The YdhG-like domain-containing protein presented a surface of mixed charge: helices on which aspartate and glutamate lay close to arginine and lysine, with small nonpolar patches between them. A binder had to accommodate both signs of charge and compensate for the water displaced from these groups.

Target sequence: MATLQKKPANTDDYMAVLPAGQRIALERLRKQILAAAPDADDHFGYGLPGFKYNGHPMLYIGAAKNHCALYGSVPVGFKERLKDFTVSKGTIQFTPENPLPAVLVKDIVKAKCAEIELRWPVRMGKVERGVRKLKKAGSRAKRD

Starting antibody Fv: VH: QITLKESGPTLVKPTQTLTLTCTFSGFGLTRSYIAVSWIRQPPGKALEWLASIYRKNVKYYNPSLKSRLTVTKDTSKNQVVLTMTNMDPVDTATYYCARDDVGAFDYWGQGTLVTVSS VL: DIQMTQSPSSLSTSVGDRVTITCRASQDINDALAWYQQKPGKAPKLLIYDATTLQSGVASRFSGSGSGTDFTFTISSLQPEDVATYFCQQALSATRTFGQGTKLEIK

The predicted pose of the binder on its target:
Amino acid sequence: MATLQKKPANTDDYMAVLPAGQRIALERLRKQILAAAPDADDHFGYGLPGFKYNGHPMLYIGAAKNHCALYGSVPVGFKERLKDFTVSKGTIQFTPENPLPAVLVKDIVKAKCAEIELRWPVRMGKVERGVRKLKKAGSRAKRD
Amino acid sequence: QITLKESGPTLVKPTQTLTLTCTFSGFGLTRSYIAVSWIRQPPGKALEWLASIYRKNVKYYNPSLKSRLTVTKDTSKNQVVLTMTNMDPVDTATYYCARDDVGAFDYWGQGTLVTVSS
Amino acid sequence: DIQMTQSPSSLSTSVGDRVTITCRASQDINDALAWYQQKPGKAPKLLIYDATTLQSGVASRFSGSGSGTDFTFTISSLQPEDVATYFCQQALSATRTFGQGTKLEIK
Repeated sequence: MATLQKKPANTDDYMAVLPAGQRIALERLRKQILAAAPDADDHFGYGLPGFKYNGHPMLYIGAAKNHCALYGSVPVGFKERLKDFTVSKGTIQFTPENPLPAVLVKDIVKAKCAEIELRWPVRMGKVERGVRKLKKAGSRAKRD
Repeated sequence: QITLKESGPTLVKPTQTLTLTCTFSGFGLTRSYIAVSWIRQPPGKALEWLASIYRKNVKYYNPSLKSRLTVTKDTSKNQVVLTMTNMDPVDTATYYCARDDVGAFDYWGQGTLVTVSS
Repeated sequence: DIQMTQSPSSLSTSVGDRVTITCRASQDINDALAWYQQKPGKAPKLLIYDATTLQSGVASRFSGSGSGTDFTFTISSLQPEDVATYFCQQALSATRTFGQGTKLEIK
């Protein structure tokens, strides 16, 4: 017997259907990421809440059956600070009961932003690709 | 500007059902991280969170009181309604509604004192 | 439930003194802590969220510090209008819980 399910179309709808613990943990992580990268934009891609910096995908977050995850390649130098978490290529797992420390999230986000700047340098007089909505209290996810 | 205001009875007899309405303005339940929450405070005692309601009727209840609580909303009226069954004198408290922004309560109503006595 | 233990339960100091109030969580709550001021007959007022971030419009003499399980709220120089009860609150879980409060008075 198959149940037809609607896939979420944006971050707010994705979060709304999560169990309480996972929803709270991911909303806090979302706030922490945006605070660490104020020039980053919310977006929704691959069926997940995501973040773009200078038009390039930076990180994604999401919930699995028994954990939450931060998706994106792990920057060099974080191995020891992540020793209490399950880490694989492109994934850091955590739980609502054992969230990523706020300082660790901040440092990871800043490292990811620096990687993007190195890989796609921006000149003086910065030129952003395309027109994009500036982030406000009513932001929505979008792909460039 | 964001405001919230509680309304409902101030005197309830034991075993009766309490119904309180929160009327709010200046915001809506349109973002996944914003809720209207109910919190109570017995005279001279700590605050106790009761319930929260988010967009799409997502609701959370204090586990110790869950069987007695119902929270509903009417988005067309910017109202949230709390119902609490089987009231007892220990439930005498000031009842607040508040805006819940990622787990902190940044705007509060003035509160309404509900006395439960015979 | 995450228990919040606040100390002292009451405090009497002089105008201009530095005030320190502590809050301890029964488990690691990261930085998911808020501080409130409540004056008699009034609703609580949010002063600090995420352990250290001052709410808009709150005086700079108020500050918060800590992470994990041990948190501190500080008034750098007590003013007469700061007479109130102060509460901490954890926001890590859906079941929000509050400290019992610290009643602050002026000698």

All structures and binding effects described here were computed, not measured. Heavy- and light-chain residues carry the prefixes H: and L:, target residues carry none, and numbering is sequential along each chain. Each mutant was made from, and compared with, the best design so far, termed the baseline.

## Mutant 1: L:D31I

L:D31I replaced a CDR-L1 aspartate that formed a salt bridge with R28. By the model's reckoning, the mutant was a far weaker binder than the baseline, and it could not be placed reliably on the target. Isoleucine probably deprived R28 of a countercharge while putting a nonpolar group beside it.

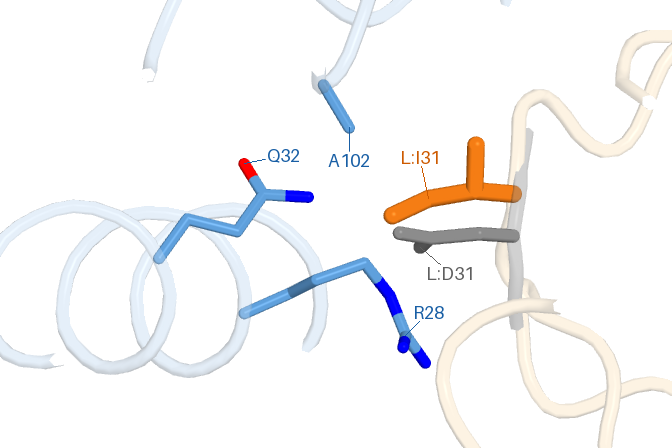
L:D31I with R28, Q32 and A102, showing the old side chain in gray, the new one in orange and target residues in blue. These views use one predicted model apiece and draw its polar contacts as dashes; the text follows the consensus of the predictions, so the two can differ.

## Mutant 2: L:S93W

L:S93W enlarged a CDR-L3 serine that only grazed I24. Introducing tryptophan was predicted to lower binding sharply, and no dependable complex emerged. The indole may have been too bulky for the space available.

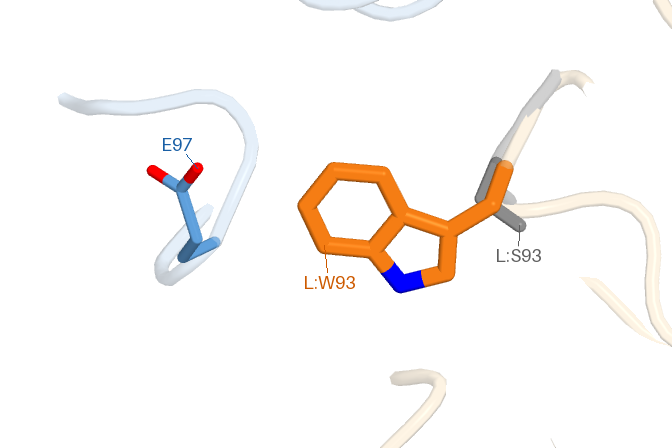
L:S93W with target residue E97.

## Mutant 3: H:Y33I

H:Y33I removed a CDR-H1 tyrosine in marginal contact with E27, R30 and A137. The mutant was modelled as a much worse binder than the baseline, with an uncertain binding orientation. Such faint contacts did not explain the loss, although the ring may have supported the loop.

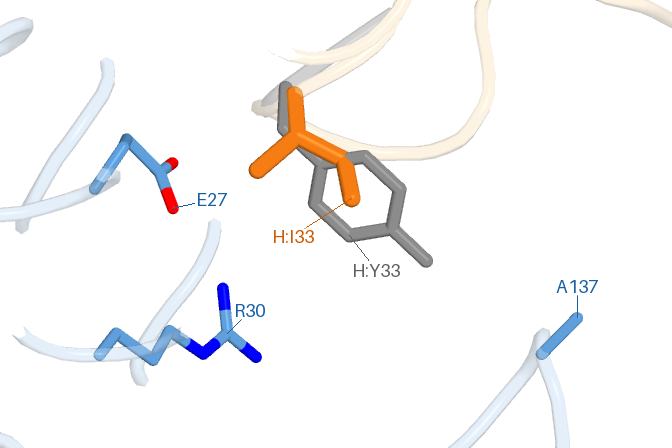
H:Y33I, laid onto the earlier design's pose, with E27, R30 and A137.

## Mutant 4: H:S32T/L:Y49W

H:S32T/L:Y49W altered both chains. In CDR-H1, H:S32 lay against D12, hydrogen-bonded to D12 and E27, and made backbone hydrogen bonds with D12 and R23; framework L:Y49 merely brushed K31. The pair greatly underperformed the baseline in predicted binding and gave no trustworthy complex. Threonine's methyl group may have disturbed the serine's network, but neither change was tested alone.

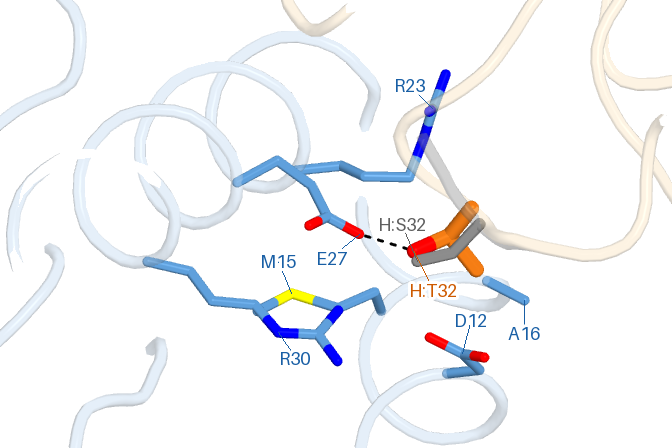
H:S32T with D12, M15, A16, R23, E27 and R30.

## Mutant 5: H:S32M

H:S32M changed only the serine that linked D12, R23 and E27. After this change, the computed affinity was far lower, and the binding mode was unresolved. Methionine, longer and lacking a hydroxyl, probably fitted poorly among these charged groups.

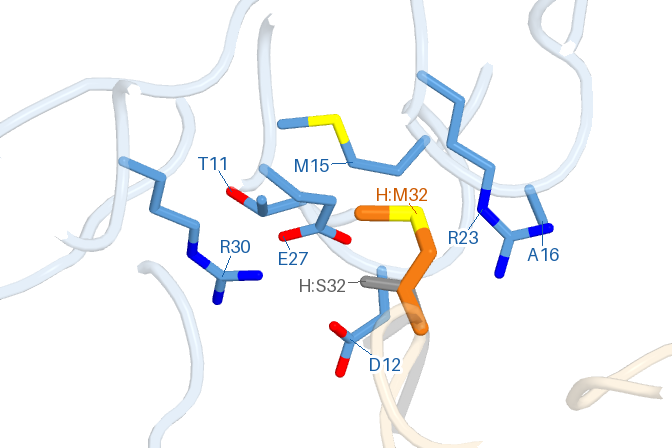
H:S32M, superposed on the earlier design's pose, with target residues including D12, R23 and E27.

## Mutant 6: H:S32N

H:S32N put an amide in place of the same serine's hydroxyl, beside D12 and E27. The model rated this mutant a far weaker binder and could not position it with confidence. Polarity alone therefore seemed insufficient, with size and hydrogen-bond geometry probably mattering too. The starting design remained the baseline.

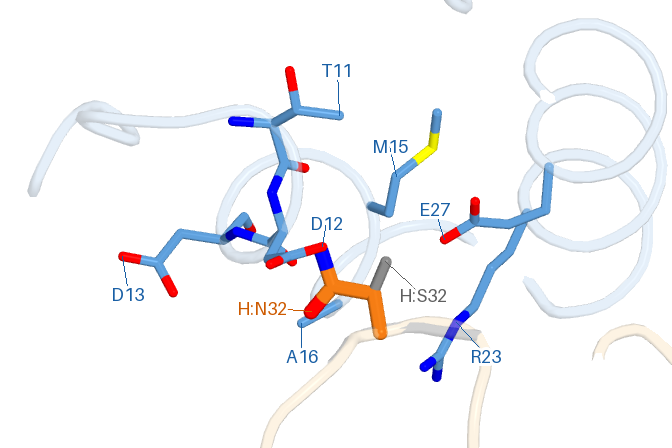
H:S32N, laid onto the earlier design's pose, with target residues including D12, R23 and E27.

## Mutant 7: H:R55L

H:R55L replaced a CDR-H2 arginine that formed a salt bridge with D13. Introducing leucine was predicted to raise binding, and the mutant became the baseline. H:L55 rested against D12 and the Fv shifted: H:S32 gained a hydrogen bond to R30, H:Y33 packed against R30, and H:K56 met A16. Because H:K56 also paired with D13, the arginine may have been dispensable, and its removal may have allowed a closer fit.

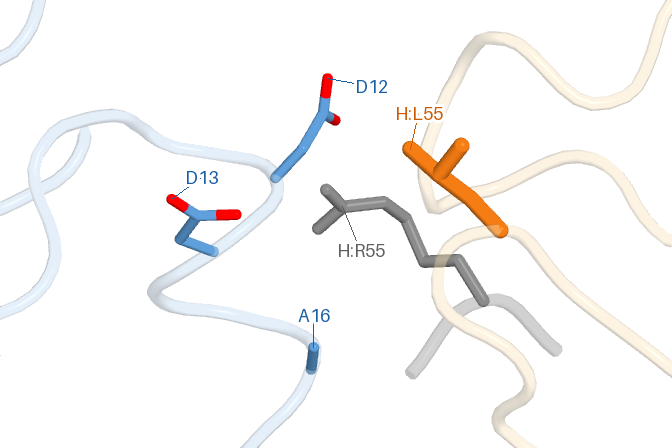
H:R55L with D12, D13 and A16.

## Mutant 8: L:S93T

L:S93T added a methyl group to the serine that grazed I24. The mutant was computed to be about as good a binder as the baseline and was not retained. Threonine touched I24 just as lightly, suggesting room for a small addition, though not for tryptophan.

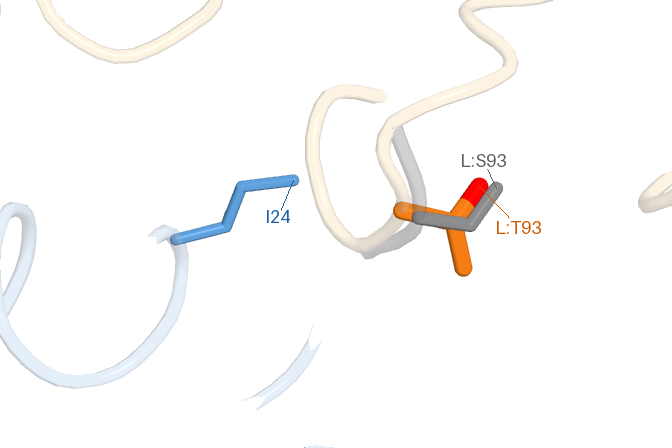
L:S93T with target residue I24.

## Mutant 9: H:G103S

H:G103S gave a side chain to a CDR-H3 glycine that had no persistent target contact. In predicted binding, the mutant far outperformed the baseline and replaced it. Serine itself only brushed R28 and K31. Elsewhere, H:V102 exchanged packing on E27 and K31 for I24, L:D31 reached P101, L:D50 reached A102, and H:S32 lost contact with M15. The benefit was probably indirect, with serine restricting the loop and directing the valine toward a nonpolar partner.

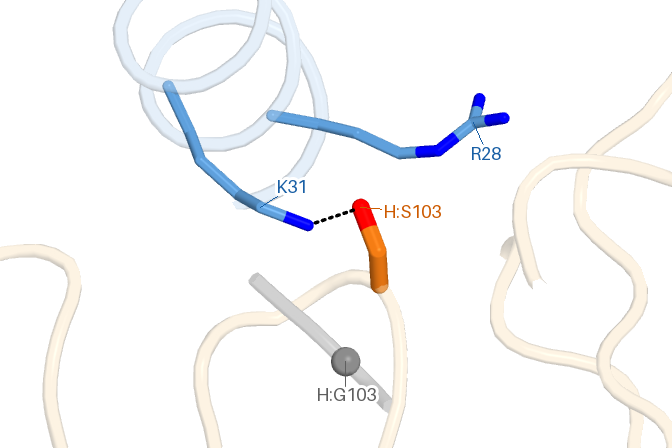
H:G103S with R28 and K31, the old binder laid onto the new pose.

## Mutant 10: H:R31K

H:R31K changed a CDR-H1 arginine that by then lay near the like charges of R30 and R143 and packed against the latter. Afterward, the computed affinity was about the same, and the baseline stood. Lysine lost the R143 contact but stayed near R30, presumably leaving that repulsion unrelieved.

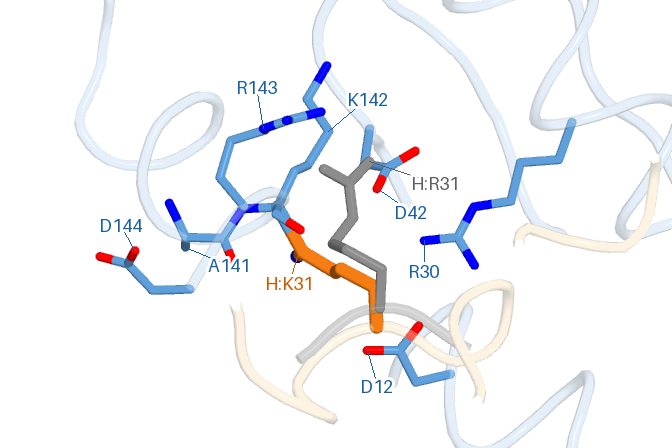
H:R31K with target residues including D12, R30, D42 and R143.

## Mutant 11: H:V58N

H:V58N replaced a CDR-H2 valine resting on A16 and R23. By the model's estimate, the mutant bound about as well as the baseline, which was kept. Asparagine still packed against R23 and hydrogen-bonded to the A16 backbone, while H:Y33 gained a backbone hydrogen bond with E27 and H:L55 lost its packing on D12. These gains and losses may have cancelled.

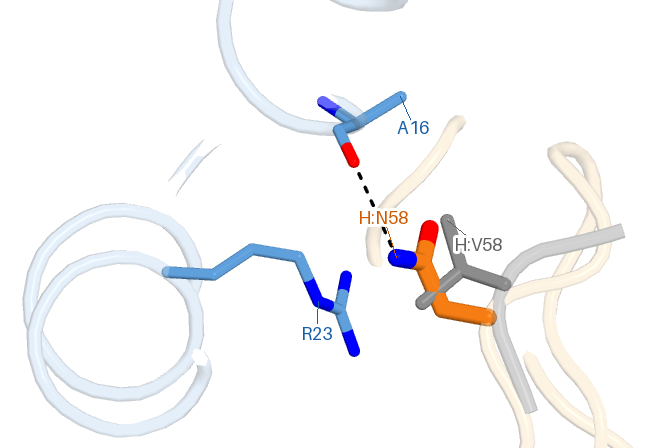
H:V58N with A16 and R23.

## Mutant 12: H:T30Y

H:T30Y enlarged a CDR-H1 threonine that scarcely reached D12. Introducing tyrosine was expected to leave binding essentially intact, and it was not carried forward. The ring made equally faint contact with D12, consistent with a position at the interface rim.

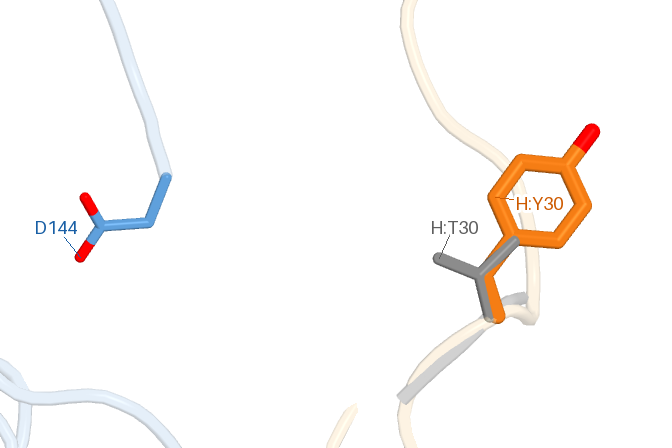
H:T30Y with target residue D144.

## Mutant 13: H:K56R

H:K56R exchanged the CDR-H2 lysine that formed a salt bridge with D13 and lay against A16. The modelled mutant was roughly as good a binder as the baseline, so lysine stayed. Arginine reproduced both contacts, suggesting that either long cationic side chain could serve.

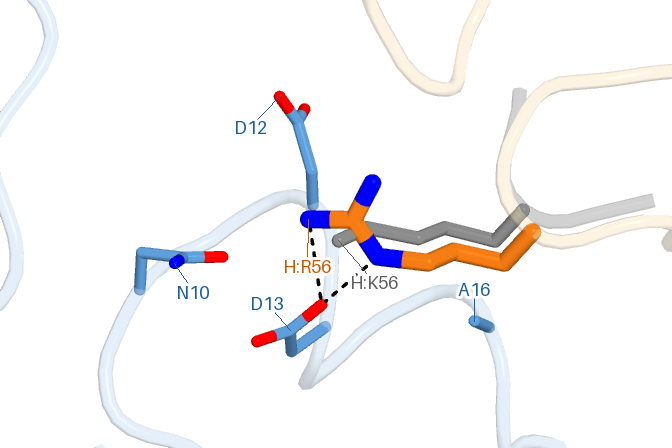
H:K56R with N10, D12, D13 and A16.

## Mutant 14: H:S32H

H:S32H replaced the serine whose hydrogen bonds now spanned D12, R23, E27 and R30. The mutant underperformed the baseline in predicted binding and was set aside. Histidine packed against T11, D12, M15 and E27 and kept the backbone bonds and the bond to E27, but lost the other hydrogen bonds to D12 and R30. Neighboring contacts also changed, with H:R31 pairing with D12 and H:Y33 no longer packing on E27. The added contacts apparently did not compensate for the disrupted network.

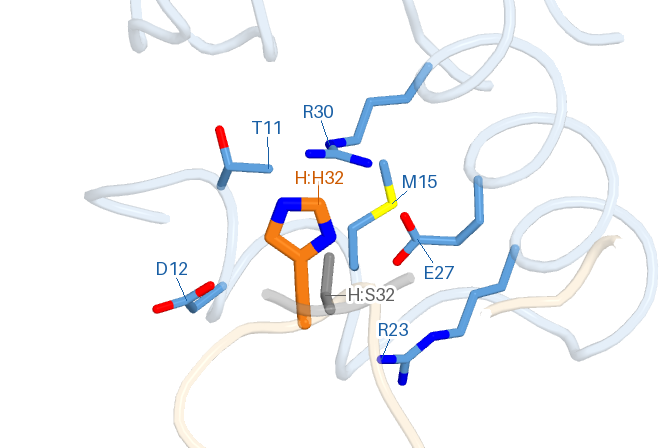
H:S32H with T11, D12, M15, R23, E27 and R30.

## Mutant 15: H:S103D

H:S103D placed a carboxylate where serine had brushed R28 and K31. After this change, the predicted affinity was lower, and serine was retained. Aspartate formed salt bridges with both residues, while L:D31 lost a backbone hydrogen bond with R28. Since light-chain aspartates already served this basic patch, another may have cost more in desolvation and repulsion than it returned.

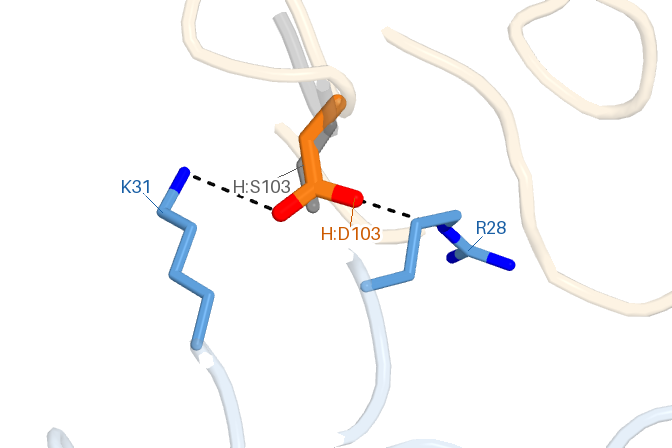
H:S103D with R28 and K31.

## Mutant 16: H:L29F/H:A35G

H:L29F/H:A35G altered two CDR-H1 residues, neither in sustained contact with the target. By the model's reckoning, the mutant was a stronger binder, and it became the baseline. Neither new residue engaged the target, but backbone hydrogen bonds formed between H:Y33 and E27 and between H:D101 and K31. H:V102 moved from R28 to E27, and L:D31 lost its P101 packing and its backbone bond with R28. Internal repacking may have repositioned the loops, although the two contributions could not be separated.

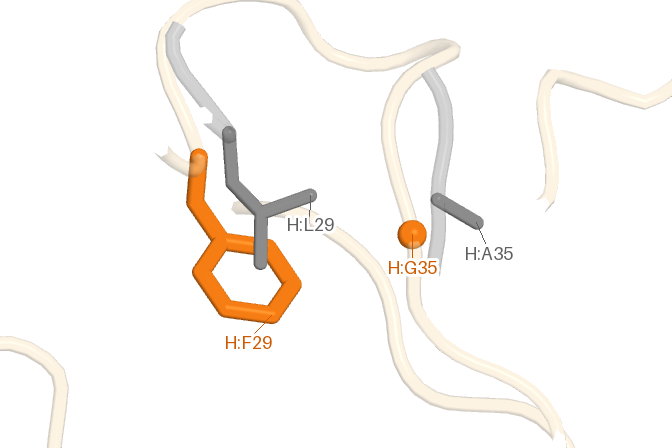
H:L29F/H:A35G, with no target residue close enough to be drawn.

## Final design and interface requirements

The best design carried H:L29F/H:A35G/H:R55L/H:G103S. It was predicted to bind far better than the starting Fv, through a confidently modelled interface.

Final sequence: VH: QITLKESGPTLVKPTQTLTLTCTFSGFGFTRSYIGVSWIRQPPGKALEWLASIYLKNVKYYNPSLKSRLTVTKDTSKNQVVLTMTNMDPVDTATYYCARDDVSAFDYWGQGTLVTVSS VL: DIQMTQSPSSLSTSVGDRVTITCRASQDINDALAWYQQKPGKAPKLLIYDATTLQSGVASRFSGSGSGTDFTFTISSLQPEDVATYFCQQALSATRTFGQGTKLEIK

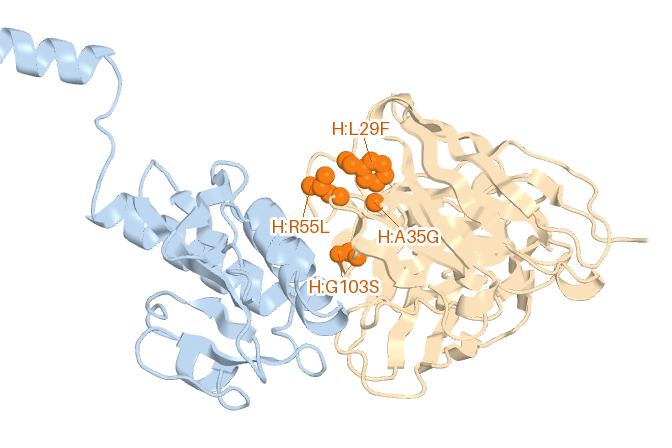
The final complex, with the target in pale blue, the binder in pale orange and side chains differing from the start as orange spheres.

The predictions favored a small hydroxyl side chain at H:32, where serine linked D12, R23, E27 and R30, and tyrosine at H:33, lying against E27, R30 and K31. In CDR-H2 they favored leucine over arginine at H:55 and accepted either lysine or arginine at H:56 opposite D13. H:Y54, H:V58 and H:Y60 packed around R23, although the two tyrosines were never varied.

On the basic patch, the preferred design set L:D31 and L:D50 against R28 and H:D101 against K31; only the first was tested, and isoleucine was a poor substitute. H:V102 covered I24, and neutral serine suited H:103 better than glycine or aspartate. The changes tried at H:30, H:31 and H:58 mattered little, whereas H:F29 and H:G35 helped as a pair without steady target contact.

The predictions argued against larger side chains at H:32, losing the H:33 ring or the L:31 charge, bulk at L:93, and another acid at H:103. Overall, they favored a close fit of the loops and their hydrogen bonds over a greater number of salt bridges.